Engineer: The target is D,D-heptose 1,7-bisphosphate phosphatase from Rhodospirillales: MISKFTNPKFPFVSQTGIWEELRTDRFNTPQGKSPALFLDRDGVIVKEVNYLQDPDDVELIEGAAETILKANETNIPVIMVTNQAGIAYGYFGWAEFDAVQNQLHKELEERDARIDVILACPFHQKGDTLWGGYPDHEARKPHPGMLLRAVKMIDIDLAQSWIIGDRASDLEAGQNAGIAGGQHVLTGHGSRKGERDLANALITPSFSVREAVSIQDARTLPIFEA

The starting design is an 82-residue minibinder: MKWKPSEEQSKKEKKEYLKEVKKLDREFNKAAREFIRKSKLSKEEALEIIFALQNILLVGFRAGKYEEAVKRGIKILRKLIK

Computed backbone of the complex, before any changes:
């Protein structure tokens, strides 16, 4: 395990039940704010396999490690924000999520890339468990709760930040948080009928949408331009 | 996962361990439902305790002692009902 933390934070599950993990202290310095790159996990960083719960099923999407590394090298915090409805449904729990994340981190670290913050929401309106069935939870995308929580964990310039997602609801979470824009990718669920159109419908004078095939194309996003 | 078998140690053993983890998760969830139903705490307060115990379960999982951690968590929940 090539974790950058020599003393991993505990607990990771907050009092509100979401996973909140700070994996580095490099952004706790008195430097000015940096824009952050928010990433969905499934269908953006890793191939979508529906309810990913087995670390053997982790497979990076081409270009994911390179994009994350570029952000690392340009001092842009990389923040994963993932809805984990499988936990809401009781298909798996935090132990399986932890195992999947450890494998993902290992594969990224083998390519010199790392994710700085992990936020995961285990809630869904249709969840059958006592802690998973929650109507309209603030942390579940398209609500902005995970992005807003990240601001309290590290010092970021939210207004200049960007999100990459395969669903319009990922970009909408960013818009609801007040970030600059989102890139919609066709990997994962992004090529479902109507999804690209829903993402483009989010465009306003204050929220940009960029079209891409995959996270590989993220290197052209404005967040990478000084 | 702090305990790490060699690379040649089978994916089969890893999958069997994760199957046992799922079974233990169901046992913990059953105890958590009973705790929420029977405790004098508000649902929010009961969930905070359950979420805190999930972090203890994570420590046990990473140490290869998930069964022990789950059993301890269930015992704590049952004591708090009384």
């Amino acid at each position: 395990m090539i974790s950058k933390f020599t003393n991993p934070k505990f607990p990771f599950v907050s009092q509100t039940g979401i996973w909140e993990e700070l994996r580095t202290d490099r952004f706790n310095t008195p430097q000015g704010k940096s824009p952050a790159l928010f990433l969905d996990r499934d269908g953006v960083i890793v191939k979508e396999v529906n309810y990913l719960q087995d670390p053997d099923d982790v497979e990076l999407i081409e270009g994911a490690a390179e994009t994350i590394l570029k952000a690392n090298e340009t001092n842009i915090p990389v923040i994963m924000v993932t809805n984990q409805a499988g936990i809401a449904y009781g298909y798996f729990g935090w132990a399986e999520f932890d195992a999947v994340q450890n494998q993902l981190h290992k594969e990224l670290e083998e390519r010199d890339a790392r994710i700085d913050v992990i936020l995961a929401c285990p809630f869904h309106q249709k969840g059958d468990t006592l802690w998973g069935g929650y109507p309209d939870h603030e942390a579940r995308k398209p609500h902005p709760g995970m992005l807003l929580r990240a601001v309290k964990m590290i010092d970021i310039d939210l207004a200049q930040s960007w999100i990459i997602g395969d669903r319009a609801s990922d970009l909408e979470a960013g818009q609801n948080a007040g970030i600059a824009g989102g890139q919609h990718v066709l990997t994962g669920h992004g090529s479902r009928k109507g999804e690209r159109d829903l993402a483009n419908a989010l465009i306003t004078p204050s929220f940009s949408v960029r079209e891409a095939v995959s996270i590989q194309d993220a290197r052209t996003l404005p967040i990478f331009e000084a | 996962m702090k305990w790490k078998p060699s690379e040649e140690q089978s994916k089969k053993e890893k999958k069997e361990y994760l199957k046992e983890v799922k079974k233990l998760d169901r046992e913990f969830n059953k105890a958590a439902r009973e705790f929420i139903r029977k405790s004098k705490l508000s649902k929010e307060e009961a969930l905070e305790i359950i979420f805190a115990l999930q972090n203890i379960l994570l420590v046990g999982f990473r140490a290869g002692k998930y069964e022990e951690a789950v059993k301890r968590g269930i015992k704590i929940l049952r004591k708090l009902i009384k």

Where do they meet?

Analyst: The structures and binding effects here are all computed estimates, which experiments would have to confirm. The binder's first helix runs past target Gln53, Pro55 and Asp56 to Leu130 and Trp131. Its second helix lies against the target loop around Phe12 and Val13, and the target helix carrying Trp94, Ala95, Asp98 and Ala99.

Engineer: What happens with asparagine in place of binder Val21?

Analyst: Val21, in the first helix, only grazes target Ala95 and Glu96. The mutant ranks far worse than the start, and no reliable bound arrangement emerges. Possibly a polar amide is poorly suited to a partly covered position.

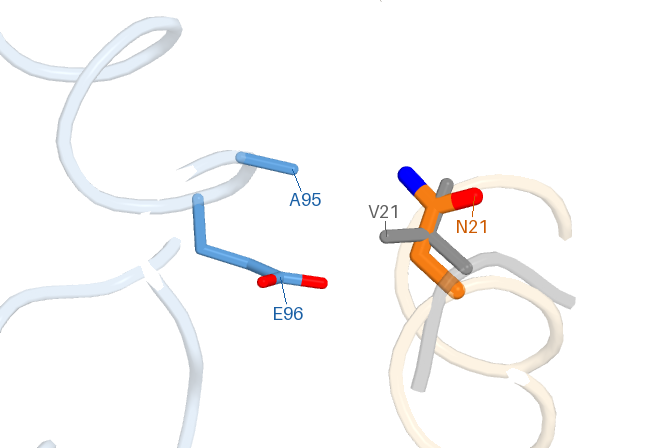
Asparagine (orange) in place of binder Val21 (gray), with target Ala95 and Glu96 in blue. Only one of the repeated predictions is pictured each time, with dashes for its possible hydrogen bonds; a bond that most other predictions lack is treated as absent in the text.

Engineer: And tryptophan in place of binder Asn55?

Analyst: From the second helix, Asn55 rests against target Pro11 and Val13 and hydrogen-bonds to the backbone of Phe12 and Val13. Tryptophan underperforms badly in silico, leaving the binder's placement uncertain. Its large ring probably cannot reproduce the small amide's fit to that backbone.

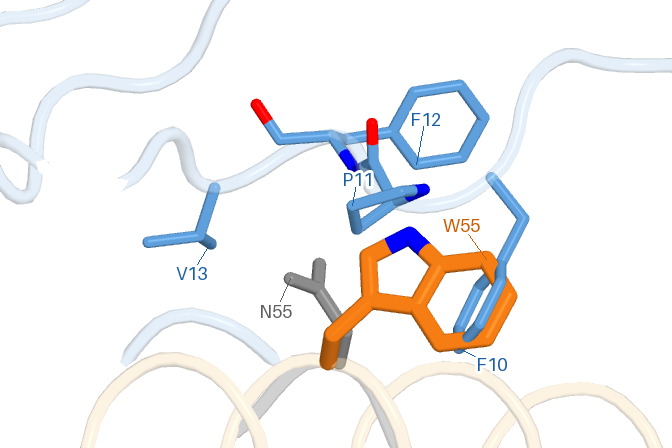
Tryptophan in place of binder Asn55, overlaid on the earlier pose, with target Phe10, Pro11, Phe12 and Val13.

Engineer: What about lysine in place of binder Glu48?

Analyst: This second-helix glutamate just brushes target Gln15. The mutant ranks better and becomes the running best, so Lys48 carries forward. Lysine touches Gln15 just as lightly, so the contacts don't explain the gain, though the reversed charge may matter.

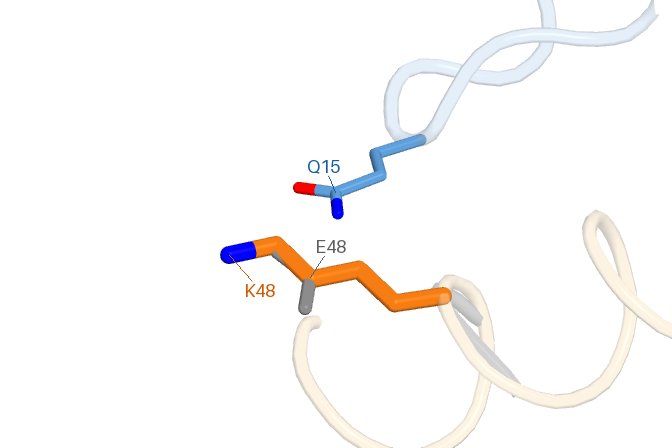
Lysine in place of binder Glu48, beside target Gln15.

Engineer: How does isoleucine in place of binder Arg33 fare?

Analyst: In the running best, Arg33 on the first helix forms a salt bridge with target Asp128. This mutant ranks far worse. Isoleucine only skims target Trp131, the binder shifts, and its Lys22 and Ala32 lose their respective contacts with target Tyr91 and Leu130. Arginine's long, charged side chain likely helps hold the whole helix in position.

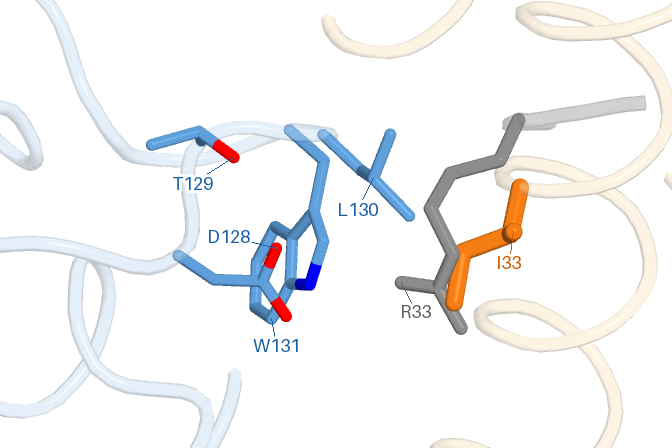
Isoleucine in place of binder Arg33, with target Asp128, Thr129, Leu130 and Trp131.

Engineer: Suppose we have methionine in place of binder Val21.

Analyst: Valine sits against target Glu96 in the running best. Methionine underperforms by a wide margin in silico and yields no dependable pose. Since asparagine also fares poorly, the position seems to need a side chain that is both compact and nonpolar.

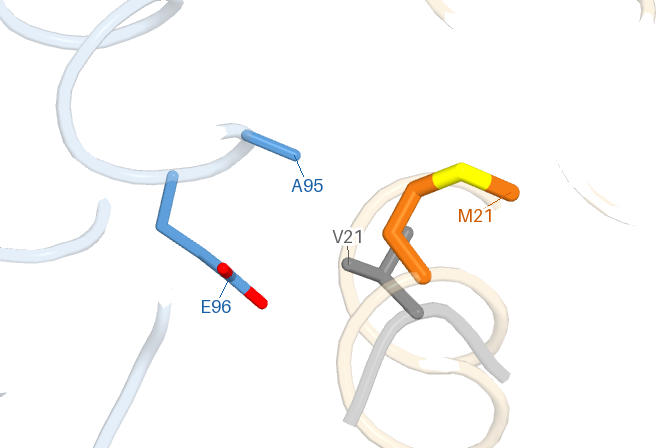
Methionine in place of binder Val21, near target Ala95 and Glu96.

Engineer: What does tryptophan in place of binder Phe61 do?

Analyst: Phe61, on the second helix, covers target Ala95 and Ala99. The mutant ranks far worse. Tryptophan keeps both contacts and adds a hydrogen bond to target Asp98, but binder Leu58 loses Asp98 and binder Val59 loses target Phe10. The larger ring may disturb neighbouring packing more than a hydrogen bond can repay.

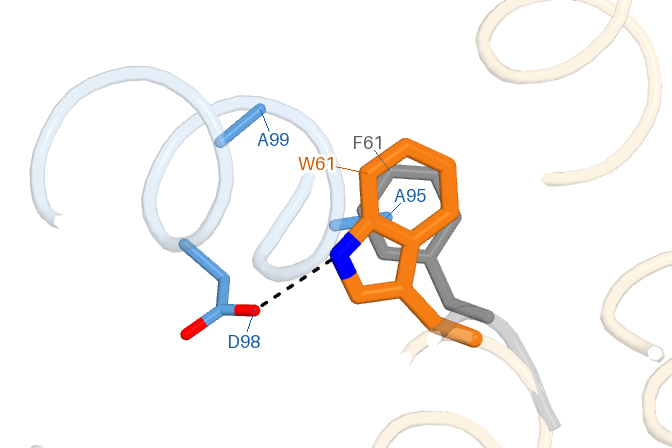
Tryptophan in place of binder Phe61, with target Ala95, Asp98 and Ala99.

Engineer: And tyrosine in place of binder Asn29?

Analyst: Asn29, in the first helix, leans on target Leu130. Tyrosine ranks worse, making only glancing contact with target Gly93, Trp94 and Trp131. Binder Leu18 moves from target Asp54 to Pro55, and binder Lys43 gains a hydrogen bond to the backbone of target Thr129. However, binder Lys22 and Ala32 let go of target Tyr91 and Leu130, suggesting that the ring's bulk unsettles the helix's fit.

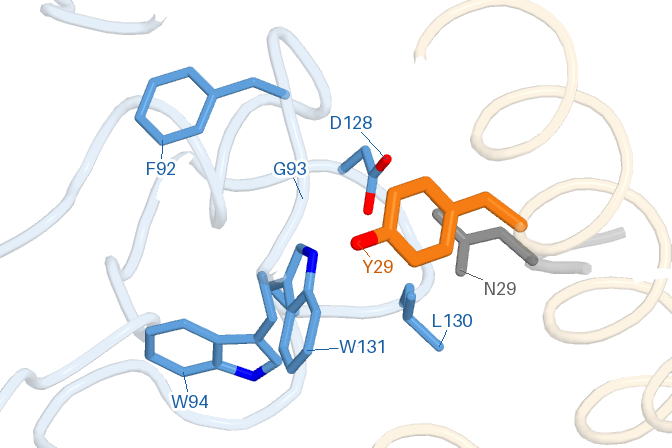
Tyrosine in place of binder Asn29, with target residues including Gly93, Trp94, Leu130 and Trp131.

Engineer: What comes of phenylalanine in place of binder Ile56?

Analyst: Ile56 is in the second helix and has no consistent target contact. The ranking is about level, so isoleucine stays. Phenylalanine finds no steady partner either, which may be why it matters little, although binder Arg62 loses its contact with target Phe12.

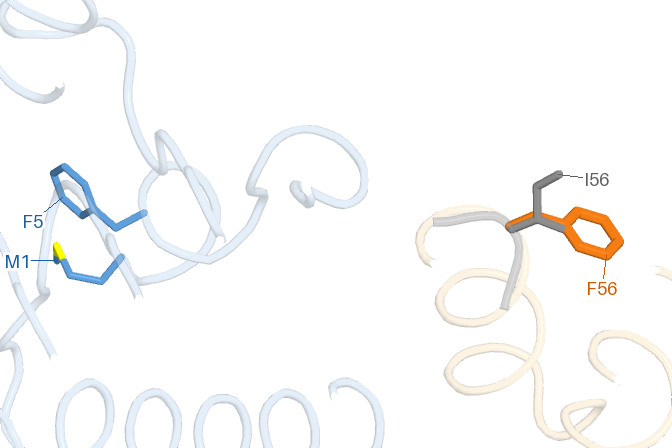
Phenylalanine in place of binder Ile56, with target Met1 and Phe5.

Engineer: How about arginine in place of binder Asn55?

Analyst: Asparagine still meets target Pro11 and bonds to the backbone of Phe12 and Val13. In silico, arginine underperforms heavily. It keeps the packing and backbone hydrogen bond at Val13 but loses Pro11 and Phe12. Together with tryptophan, this suggests that the loop needs a short polar group with asparagine's geometry.

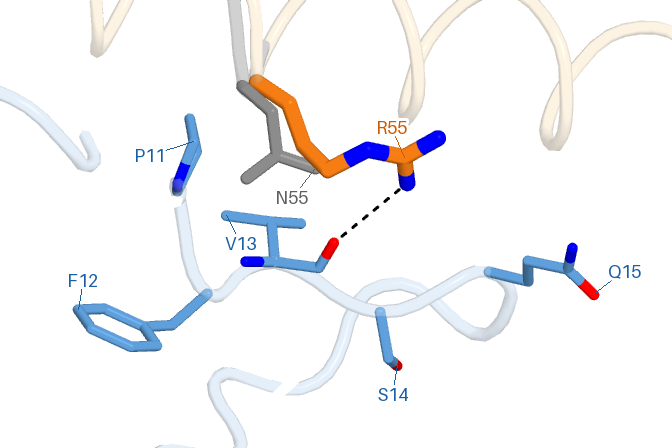
Arginine in place of binder Asn55, along target Pro11 through Gln15.

Engineer: What about tyrosine in place of binder Ser6?

Analyst: Ser6 lies in the loop before the first helix, with no lasting target contact. The mutant outperforms the running best in silico, and Tyr6 carries forward alongside Lys48. The ring settles against target Ala99, plausibly extending the nonpolar interface. The first helix's contacts also rearrange: binder Lys11 and Lys15 engage target Asp56 as binder Lys14 releases it, binder Leu18 trades target Asp54 for Pro55, and binder Ala32 eases off target Leu130.

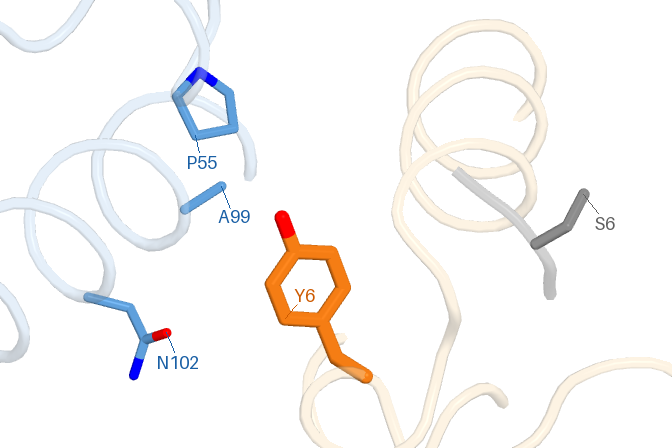
Tyrosine in place of binder Ser6, with the old binder overlaid on the new pose, near target Pro55, Ala99 and Asn102.

Engineer: And methionine in place of binder Phe61?

Analyst: The phenyl ring still lies over target Ala95 and Ala99. Methionine ranks about the same and is not kept. It reaches both alanines, though binder Leu18 loses target Glu96. A nonpolar side chain of similar size apparently serves without being aromatic.

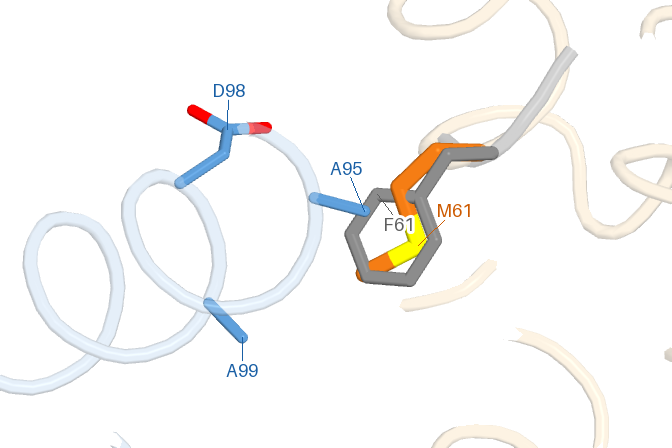
Methionine in place of binder Phe61, with target Ala95, Asp98 and Ala99.

Engineer: What follows from glutamate in place of binder Lys11?

Analyst: Lys11, early in the first helix, rests against target Asp56. The ranking hardly moves, and lysine stays. Glutamate puts a negative charge close to that aspartate, but water may screen the repulsion at this edge of the interface.

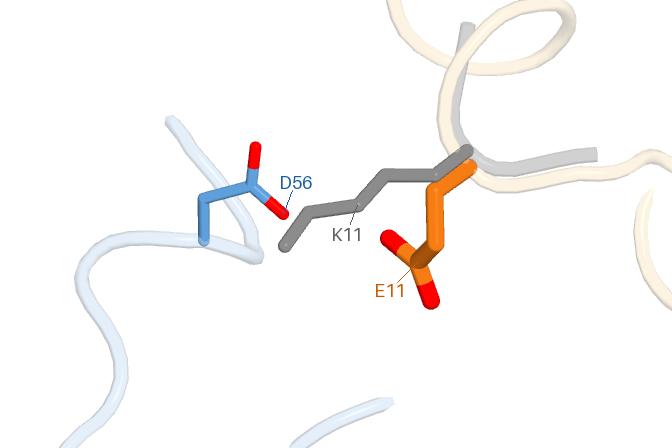
Glutamate in place of binder Lys11, beside target Asp56.

Engineer: How does leucine in place of binder Lys15 compare?

Analyst: One helical turn along, Lys15 forms salt bridges with target Asp54 and Asp56. The mutant roughly ties with the running best and is not adopted. Leucine makes no regular target contact, and binder Leu18 loses target Ala99. Exposed salt bridges often add little because water already satisfies the charges, which may apply here.

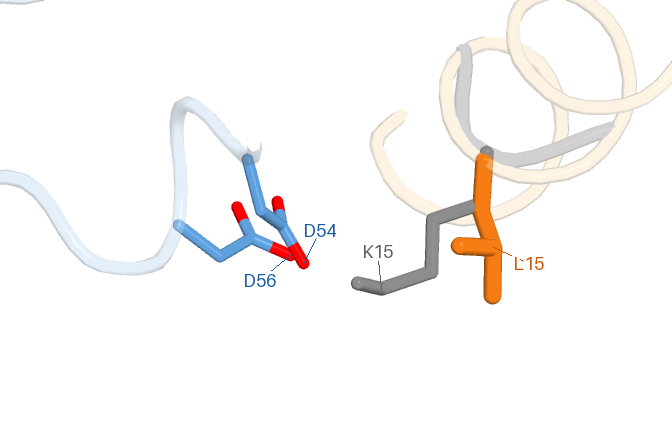
Leucine in place of binder Lys15, with target Asp54 and Asp56.

Engineer: And aspartate in place of binder Ala32?

Analyst: Ala32, in the first helix, now has only slight contact with target Leu130. Aspartate ranks far worse, and the complex cannot be modelled with confidence. A likely cause is the cost of putting a larger, charged group in a tight space beside a leucine.

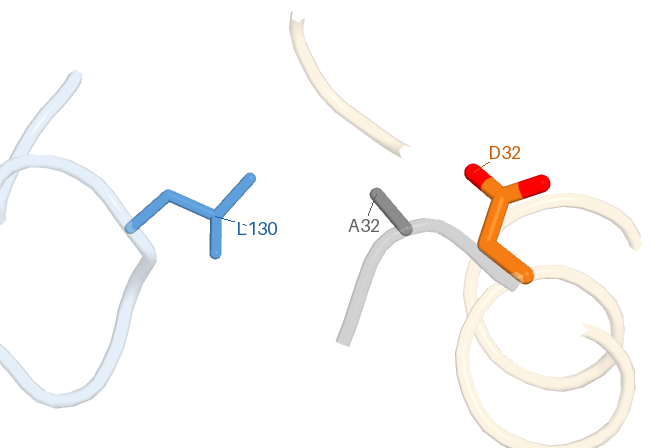
Aspartate in place of binder Ala32, overlaid on the earlier pose, beside target Leu130.

Engineer: What happens with lysine in place of binder Phe61?

Analyst: Phenylalanine spans target Ala95 and Ala99, as before. Lysine underperforms in silico and retains only Ala95. Binder Tyr6 leaves target Ala99 for Pro55 and hydrogen bonds with Asp56, while binder Lys11 and Lys15 lose that aspartate. Taken with tryptophan and methionine, this points to a patch that prefers a nonpolar cover no larger than phenylalanine.

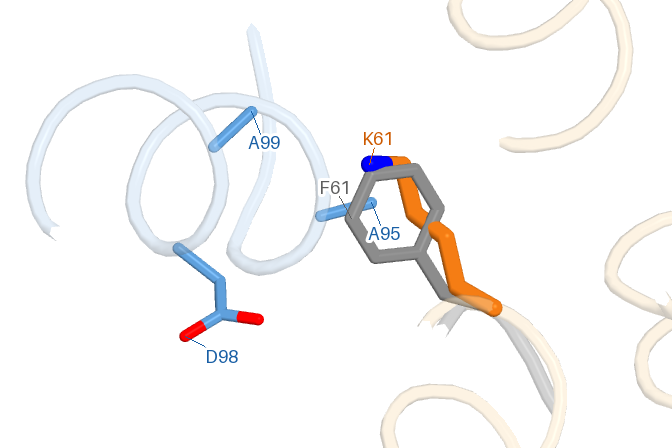
Lysine in place of binder Phe61, with target Ala95, Asp98 and Ala99.

Engineer: What about lysine in place of binder Ala46?

Analyst: Ala46, in the second helix, has no stable contact with the target. The mutant ranks about equally, so alanine remains. Lysine also stays clear of the target, probably facing solvent. Elsewhere, binder Phe51 swaps target Val13 for Gln15, binder Gln54 takes over target Trp94 from binder Leu58, and binder Asn29 loses target Trp131.

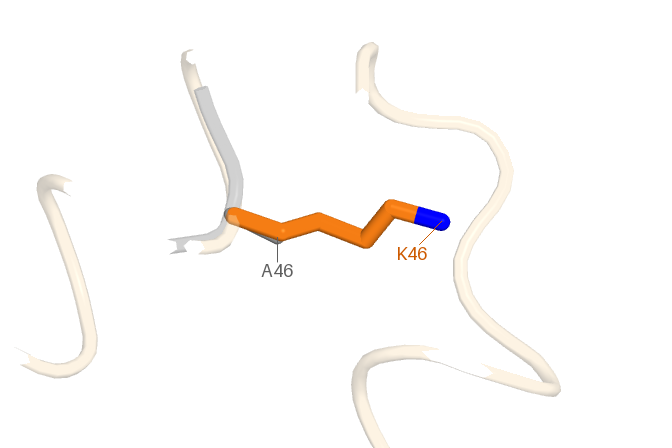
Lysine in place of binder Ala46, with no target residue near enough to be drawn.

Engineer: And leucine in place of binder Lys22?

Analyst: From the first helix, Lys22 hydrogen-bonds to target Gln53 and the Tyr91 backbone, and forms a salt bridge with Glu96. The ranking is essentially unchanged, and lysine is retained. Leucine merely grazes target Tyr91, Phe92 and Glu96, and binder Arg62 loses target Phe12. A new salt bridge between binder Glu7 and target Lys106 may compensate, or the lysine's polar contacts may bring little net benefit.

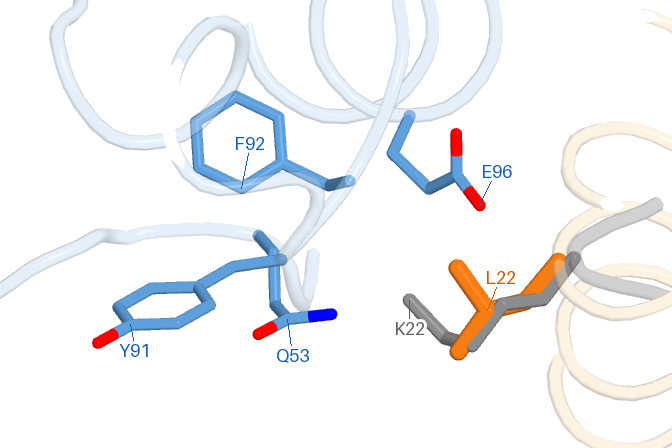
Leucine in place of binder Lys22, with target Gln53, Tyr91, Phe92 and Glu96.

Engineer: Which design comes out best overall?

Analyst: The one with lysine in place of Glu48 and tyrosine in place of Ser6. It ranks far better than the start, and its interface is predicted with confidence. Its sequence is: MKWKPYEEQSKKEKKEYLKEVKKLDREFNKAAREFIRKSKLSKEEALKIIFALQNILLVGFRAGKYEEAVKRGIKILRKLIK

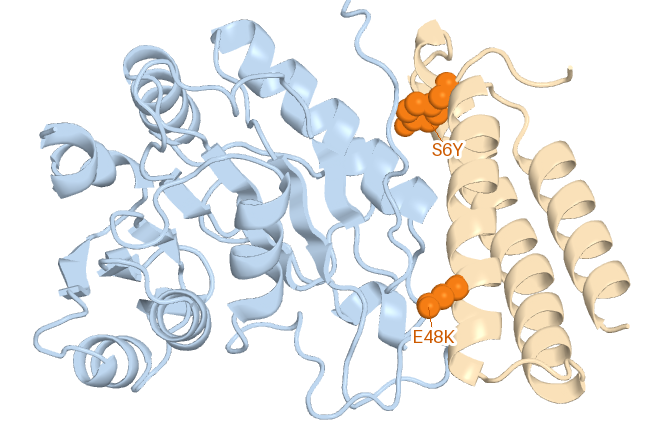
The whole final complex, with the target in pale blue, the binder in pale orange, and binder Tyr6 and Lys48 as orange spheres.

Engineer: So what does this target want from a binder?

Analyst: The predictions favor a closely fitted second helix, with asparagine at binder position 55 to meet the backbone of target Phe12 and Val13, and phenylalanine or methionine at 61 over target Ala95 and Ala99. Binder Phe51 and Leu58 supply further modelled packing, and binder Arg62 pairs with target Asp98, though no mutant tests those three. On the first helix, the predictions favor arginine at 33 to reach target Asp128, compact nonpolar residues at 21 and 32, and asparagine over tyrosine at 29. They also favor tyrosine at 6, beside target Ala99, and lysine over glutamate at 48.

The changes to avoid, by the same predictions, are added bulk at binder positions 21, 29, 55 and 61, added polarity or charge at 21, 32 and 61, and a short nonpolar residue at 33. Binder positions 11, 15, 22, 46 and 56 each tolerate the one change examined. Contacts alone are an unreliable guide to predicted binding here: binder Lys15 and Lys22 can each give up salt bridges with little effect, while the lightly touching Val21 and Ala32 are among the most sensitive positions.